The target was archaeal elongation factor 1-beta, or a domain of it: MGNVLVILRILPNSPDVDLDQLMERVKKTLPEKIVVREYKKEDMAFGLKSILVGLTMPDEEGYTETLEDKIRNVEGVEDITIENITRIL

The starting binder was a nanobody, numbered sequentially rather than by an antibody scheme: QVKLQESGGGLVQPGESLTLSCAVSVRDIRKVGIGWYRQAPGKQREMVASIIGPDLTYYLDSVKGRFTVSRDNTKNTVKLQMNSLKPEDTAIYYCNANTYRGGRSVEYWGQGTQVTVSS

Structure prediction before any mutation:
């Protein structure tokens, strides 16, 4: 019955990865009902950056696993971590 | 146990502004997702705005551009600036804190503050 706001962090596999291009690849791999709302680049250690992404998706079983599987398989992604899930209407 | 206290609600005319404030009892407000929700009579509670981490924000489409959420990390407060208020913004507004650990969300709610927009 509704949607969730998911906050996740994407760790690129190299400091040379263009993060805006990475996010375009991420958006293309996601199902239509998973909508990226905003993202911000954040400095990590040793010159590497990560991406903090806010997205919305249905509050239904399987969407979290789909989200994780799809993003982990994008070229340039080392890992992802879900940092928050919050219900919205 | 996180405690939240809202303030700043009231009665205003369409087009006017209000600022809601939420005091949050936590050690580091940056580590908690803070959201403003509203509930109008007969409707489900809906997220209006939220702020987390390095000022990553979310806004409900119908309030984007009119509402601004901000956080004061020194005072452990979150504010919702509501501009260009409309009658459809009439609702009880709640502050919410959300933590996520081990795949589970834990939420805490304030008591709510009434915002009424009428001409």
């Amino acid at each position: 019955m509704g949607n969730v706001l998911v906050i996740l962090r994407i760790l690129p596999n190299s400091p040379d990865v263009d993060l805006d291009q990475l996010m375009e690849r991420v958006k293309k791999t996601l199902p239509e009902k998973i909508v990226v709302r905003e993202y911000k680049k954040e400095d990590m250690a040793f010159g590497l950056k990560s991406i903090l992404v806010g997205l919305t998706m249905p509050d239904e079983e399987g969407y979290t696993e789909t989200l994780e599987d799809k993003i982990r398989n994008v070229e340039g992604v080392e890992d992802i971590t879900i940092e928050n899930i919050t219900r919205i209407l | 146990q996180v405690k939240l206290q809202e303030s700043g609600g009231g009665l205003v005319q369409p087009g006017e502004s209000l600022t809601l404030s939420c005091a949050v009892s936590v050690r580091d407000i940056r580590k908690v997702g803070i959201g403003w929700y509203r509930q109008a009579p007969g409707k489900q509670r809906e997220m209006v705005a939220s702020i987390i981490g390095p000022d990553l924000t979310y806004y409900l489409d119908s309030v984007k551009g009119r509402f601004t959420v901000s956080r004061d990390n020194t005072k452990n407060t979150v504010k919702l600036q509501m501009n260009s208020l409309k009658p459809e913004d009439t609702a009880i507004y709640y502050c919410n804190a959300n933590t996520y650990r081990g795949g589970r969300s834990v939420e805490y709610w304030g008591q709510g503050t009434q915002v009424t927009v009428s001409s």

The site lay on the target's beta strands, where hydrophobic Leu5, Ile7, Leu52 and Ile88 sat among polar residues such as Glu38, Lys40 and Asn84. The binder met it with CDR2, CDR3 and part of its framework. All structures and binding effects here were computed, not measured, and may be mistaken.

The first step was L56A. The binder's Leu56, in CDR2, lay against target Ile7, Glu38, Tyr39, Lys40, Leu52 and Val53. Predicted affinity fell sharply. The variant could not be placed reliably, perhaps because a methyl group covered too little of this patch.

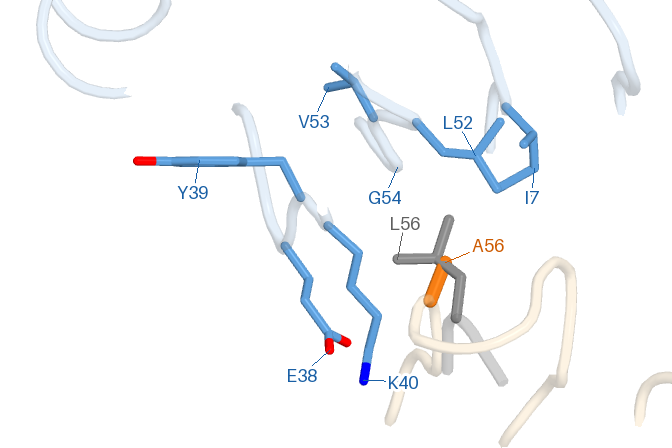
L56A overlaid on the parent's pose near target Ile7, Tyr39 and Leu52, with the old side chain gray, the new one orange and target residues blue. Each close-up shows one of several predicted models, with close polar atoms joined by dashes; only those that persist from model to model count as bonds in the text.

Next door, D55A replaced an aspartate that only grazed target Lys40. The variant was predicted to bind far more weakly than the parent sequence. No dependable pose emerged, which so faint a contact did not explain; the aspartate may have helped shape the CDR2 turn.

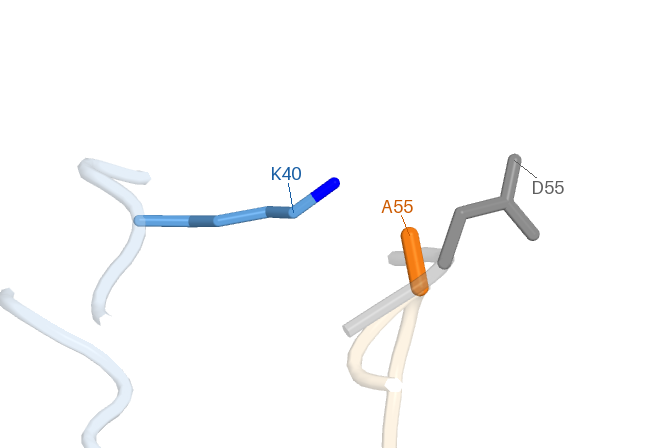
D55A beside target Lys40.

In CDR3, Y100V changed a tyrosine that rested along target Ile82, Glu83, Asn84 and Ile85. It was a strongly affinity-reducing mutation in the prediction. The pose became uncertain, and valine was probably too short to span that stretch of strand.

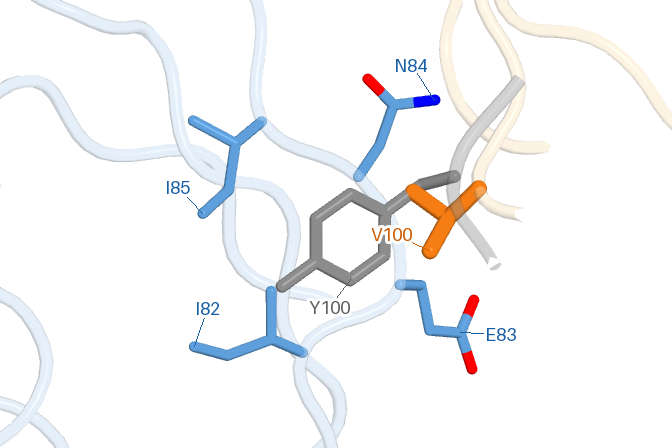
Y100V overlaid on the parent's pose, along target Ile82 to Ile85.

Y100P put proline in place of the same strand-covering tyrosine. It appeared highly detrimental to predicted binding. Again there was no trustworthy pose. Proline lacks the broad aromatic face and may also have constrained the loop.

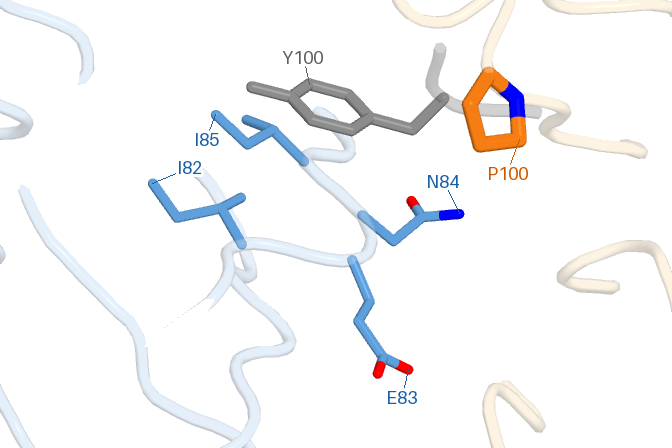
Y100P overlaid on the parent's pose, along target Ile82 to Ile85.

T99I altered the preceding CDR3 residue, a threonine that just brushed target Asn84. Predicted affinity increased, and this variant became the parent sequence. Ile99 made no lasting target contact, but the binder's Asn98 gained a hydrogen bond to the backbone of target Ile85. The benefit was probably indirect, through the positioning of the loop.

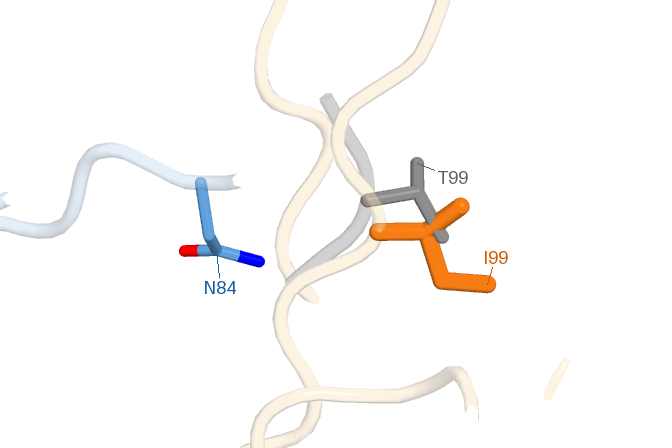
T99I near target Asn84.

Back in CDR2, I52F replaced an isoleucine in contact with target Ile7 and Asn84. The variant was predicted to bind more tightly than the parent sequence and took its place. Phe52 kept both partners and also reached target Leu52 and Glu83. The wider nonpolar coverage seemingly outweighed a lost hydrogen bond from the binder's Asn98 to target Thr86.

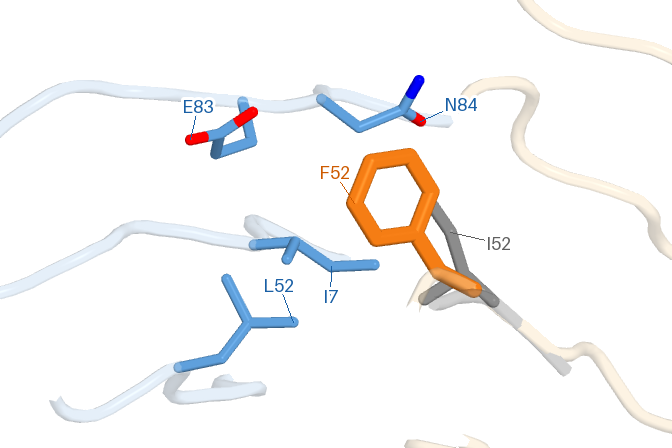
I52F among target Ile7, Leu52, Glu83 and Asn84.

L56P returned to the CDR2 leucine, which now touched target Ile7, Glu38, Tyr39 and Leu52. The mutation was computed to be roughly affinity-neutral and was not kept. Pro56 merely skimmed target Glu38, and the binder's Pro54 and Thr57 lost contacts too. However, binder Lys31 formed a salt bridge with target Glu83, and binder Asp55 settled against target Lys40, though close to the like charge of Glu42. This rearrangement, perhaps aided by proline's rigidity, may have offset the losses.

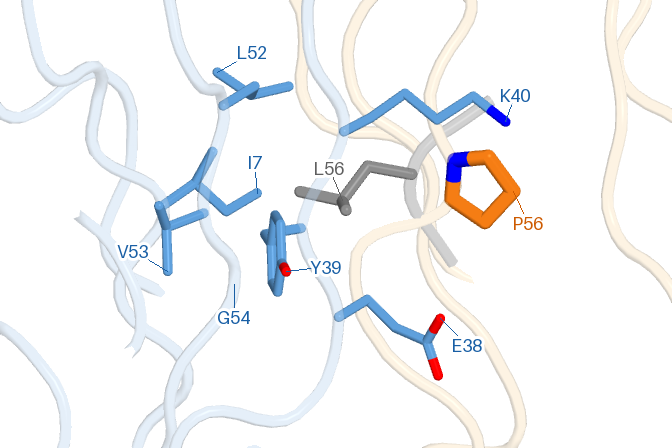
L56P near target Ile7, Glu38, Tyr39 and Leu52.

S105F replaced a CDR3 serine that hydrogen-bonded to the backbone of target Ile85. It appeared detrimental to modelled binding and was dropped. Phe105 hardly met Ile85, so a polar contact had apparently been traded for very little packing, even though binder Asn98 regained its bond to target Thr86.

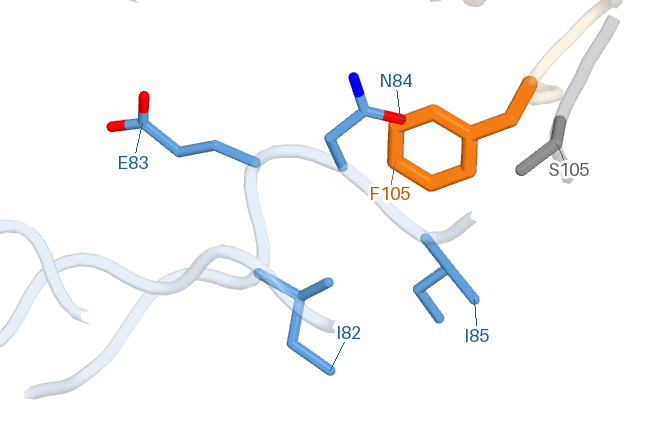
S105F beside target Ile82 to Ile85.

L56I exchanged the leucine lying on target Ile7, Glu38, Tyr39 and Leu52 for its isomer. Predicted affinity decreased. Ile56 added target Lys40 but missed Ile7, and binder Met47 left target Leu5. New CDR2 backbone hydrogen bonds to target Glu38 and Lys40 did not compensate. Since proline had been tolerated without reaching Ile7, shape and loop geometry probably mattered more than any single contact.

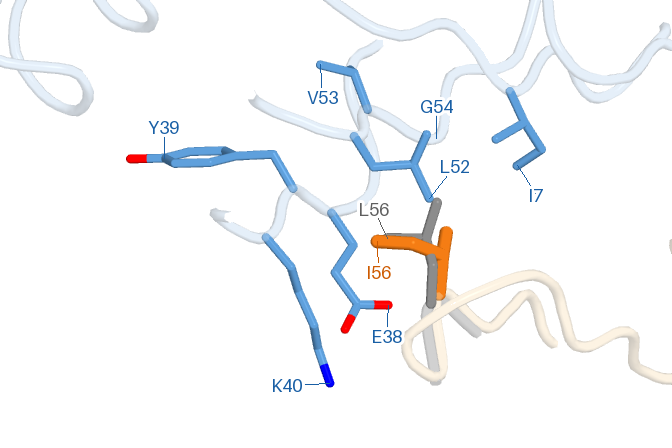
L56I near target Ile7, Glu38, Tyr39, Lys40 and Leu52.

F52T replaced the CDR2 ring that covered target Ile7, Leu52, Glu83 and Asn84. The variant was predicted to bind much more weakly than the parent sequence. Thr52 only grazed Ile7 and Asn84, probably leaving nonpolar surface uncovered, despite a new backbone hydrogen bond from binder Asp55 to target Lys40.

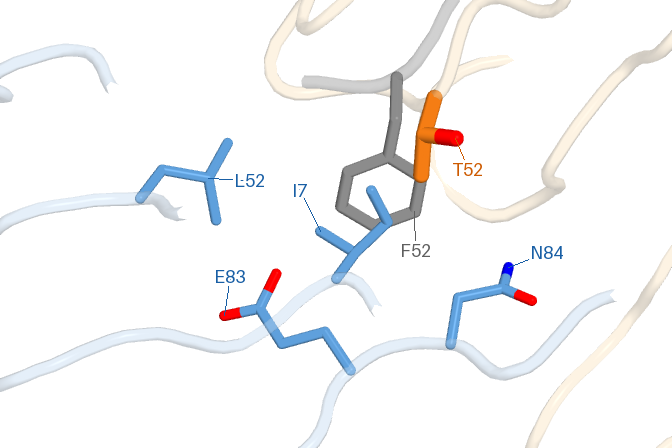
F52T among target Ile7, Leu52, Glu83 and Asn84.

F52V put a small, wholly nonpolar side chain in place of that ring on the same patch. This was a strongly affinity-reducing mutation in the model. Val52 retained only target Ile7, suggesting that hydrophobicity without reach was insufficient.

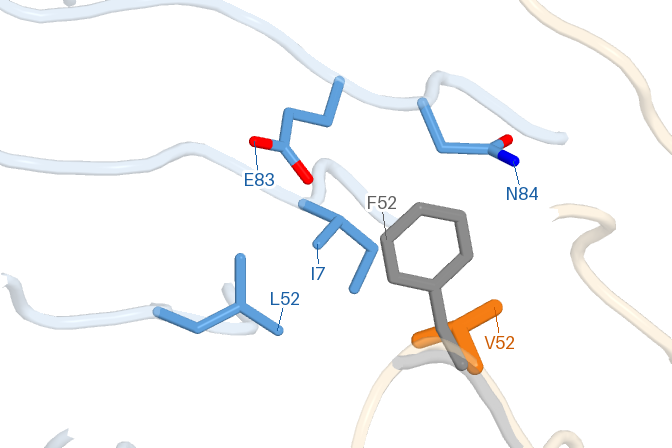
F52V among target Ile7, Leu52, Glu83 and Asn84.

F52S shortened the same side chain further. It appeared detrimental to predicted binding, though less so than threonine or valine. Ser52 also kept only target Ile7, while binder Leu56 shifted from target Ile7 and Tyr39 toward Lys40 and Val53. Lost coverage fitted all three small residues, but the contacts did not clearly explain serine's milder penalty.

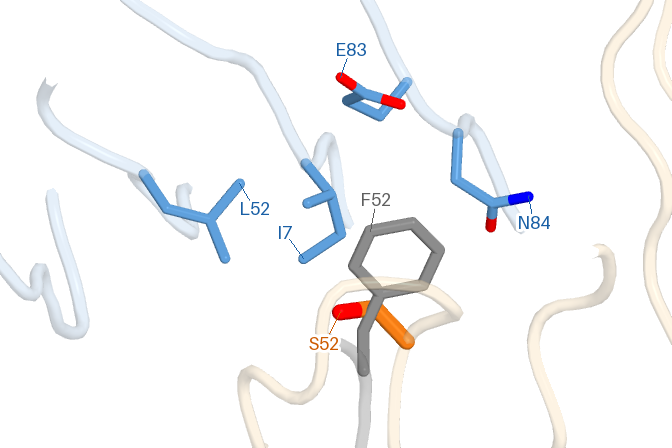
F52S among target Ile7, Leu52, Glu83 and Asn84.

In CDR1, R30Q changed an arginine with no persistent target contact. Predicted affinity was about maintained, and the parent sequence stayed. Gln30 did not engage the target either, so the charge here seemed to matter little.

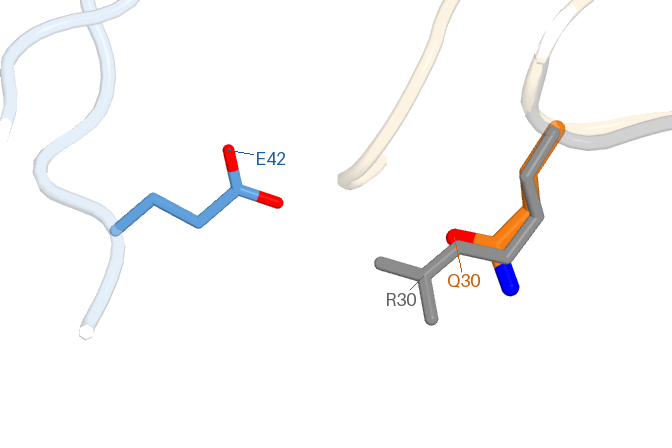
R30Q with target Glu42.

Y58K replaced a CDR2 tyrosine nestled against target Leu5, Arg37, Thr56 and Ile88. The variant was expected to bind far more weakly than the parent sequence. It had no reliable pose. Lysine probably suited this spot poorly, removing a flat packing surface and bringing positive charge near Arg37.

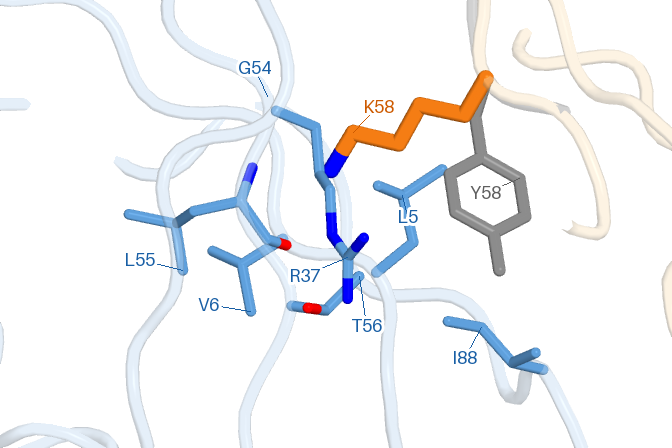
Y58K overlaid on the parent's pose near target Leu5, Arg37, Thr56 and Ile88.

Y100M revisited the CDR3 tyrosine lying along target Ile82 to Ile85. The mutation was predicted to reduce affinity. Met100 held only target Asn84. Unlike the valine and proline variants, made from an earlier parent sequence, this one still had a pose, but a flexible chain apparently could not match the ring's coverage.

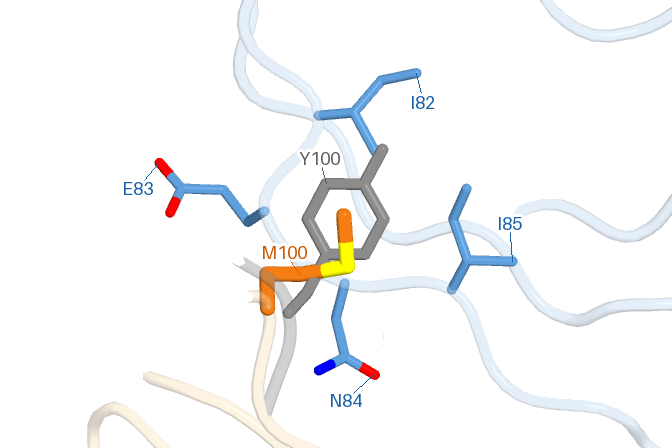
Y100M along target Ile82 to Ile85.

G33L added a side chain to a CDR1 glycine that scarcely reached target Asn84. It appeared beneficial to predicted binding and was carried forward. Leu33 packed against target Ile7, Asn84 and Thr86, probably filling an empty space. Its binder neighbours adjusted: Phe52 gave up target Asn84, Pro54 and Leu56 picked up Lys40, and Asn98 swapped its hydrogen bond to Ile85 for one to Thr86.

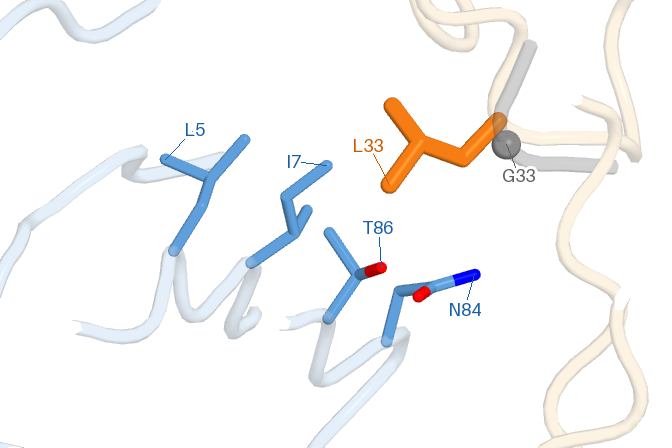
G33L among target Leu5, Ile7, Asn84 and Thr86.

S50H enlarged a CDR2 serine that lightly touched target Leu5. Predicted affinity decreased, so the parent sequence stood. His50 packed on Leu5, but binder Met47 lost that contact and its backbone hydrogen bond with target Ile88. Binder Tyr37 also lost its bond to target Thr86, which binder Glu107 took up. The ring probably crowded framework residues that were already well placed.

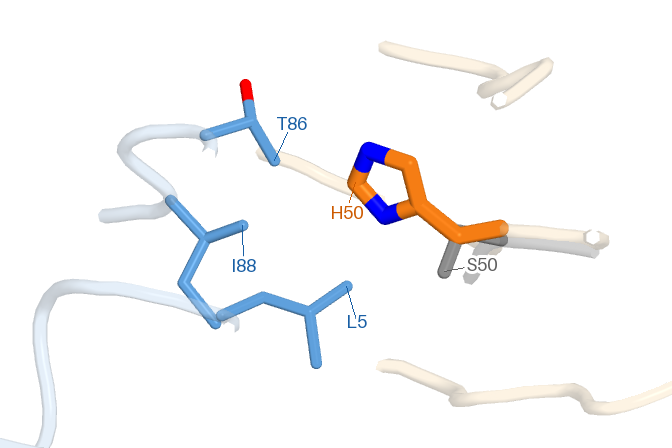
S50H near target Leu5, Thr86 and Ile88.

The best design combined T99I, I52F and G33L. It had a confidently modelled interface and was predicted to bind far better than the start: QVKLQESGGGLVQPGESLTLSCAVSVRDIRKVLIGWYRQAPGKQREMVASIFGPDLTYYLDSVKGRFTVSRDNTKNTVKLQMNSLKPEDTAIYYCNANIYRGGRSVEYWGQGTQVTVSS

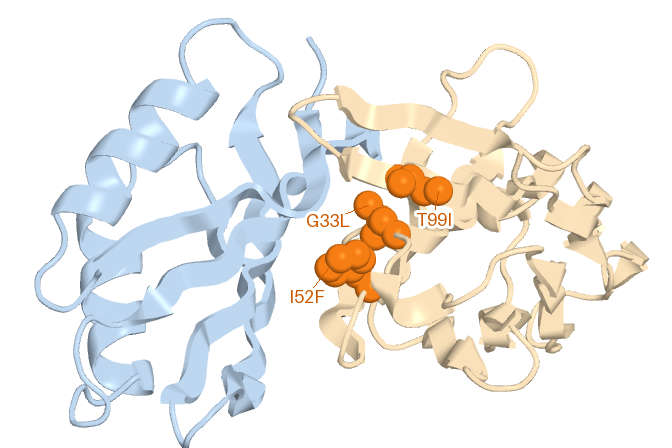
The final complex, with the target pale blue, the binder pale orange and the mutated side chains as orange spheres.

Overall, the predictions favored broad nonpolar coverage of the target's strands. Binder Leu33, Phe52 and Leu56 surrounded target Ile7, with position 52 best served by a large ring and position 56 by leucine, though proline was tolerated. Tyrosine was preferred at binder position 58, over target Leu5 and Ile88, and at 100, along target Ile82 to Ile85. Isoleucine at binder position 99 and aspartate at 55 were favored despite little direct contact.

Polar contacts completed the modelled interface: binder Asn98 with target Asn84 and Thr86, binder Tyr37 with target Thr86 and Arg87, binder Thr57 with target Glu38, and binder Asp61 with target Arg37. The predictions argued against small residues at binder positions 52 and 100, alanine at 55 or 56, isoleucine at 56 and lysine at 58. Added bulk was favored where it seemed to fill a gap, as at 33, and disfavored where it cost existing hydrogen bonds, as at 50 and 105.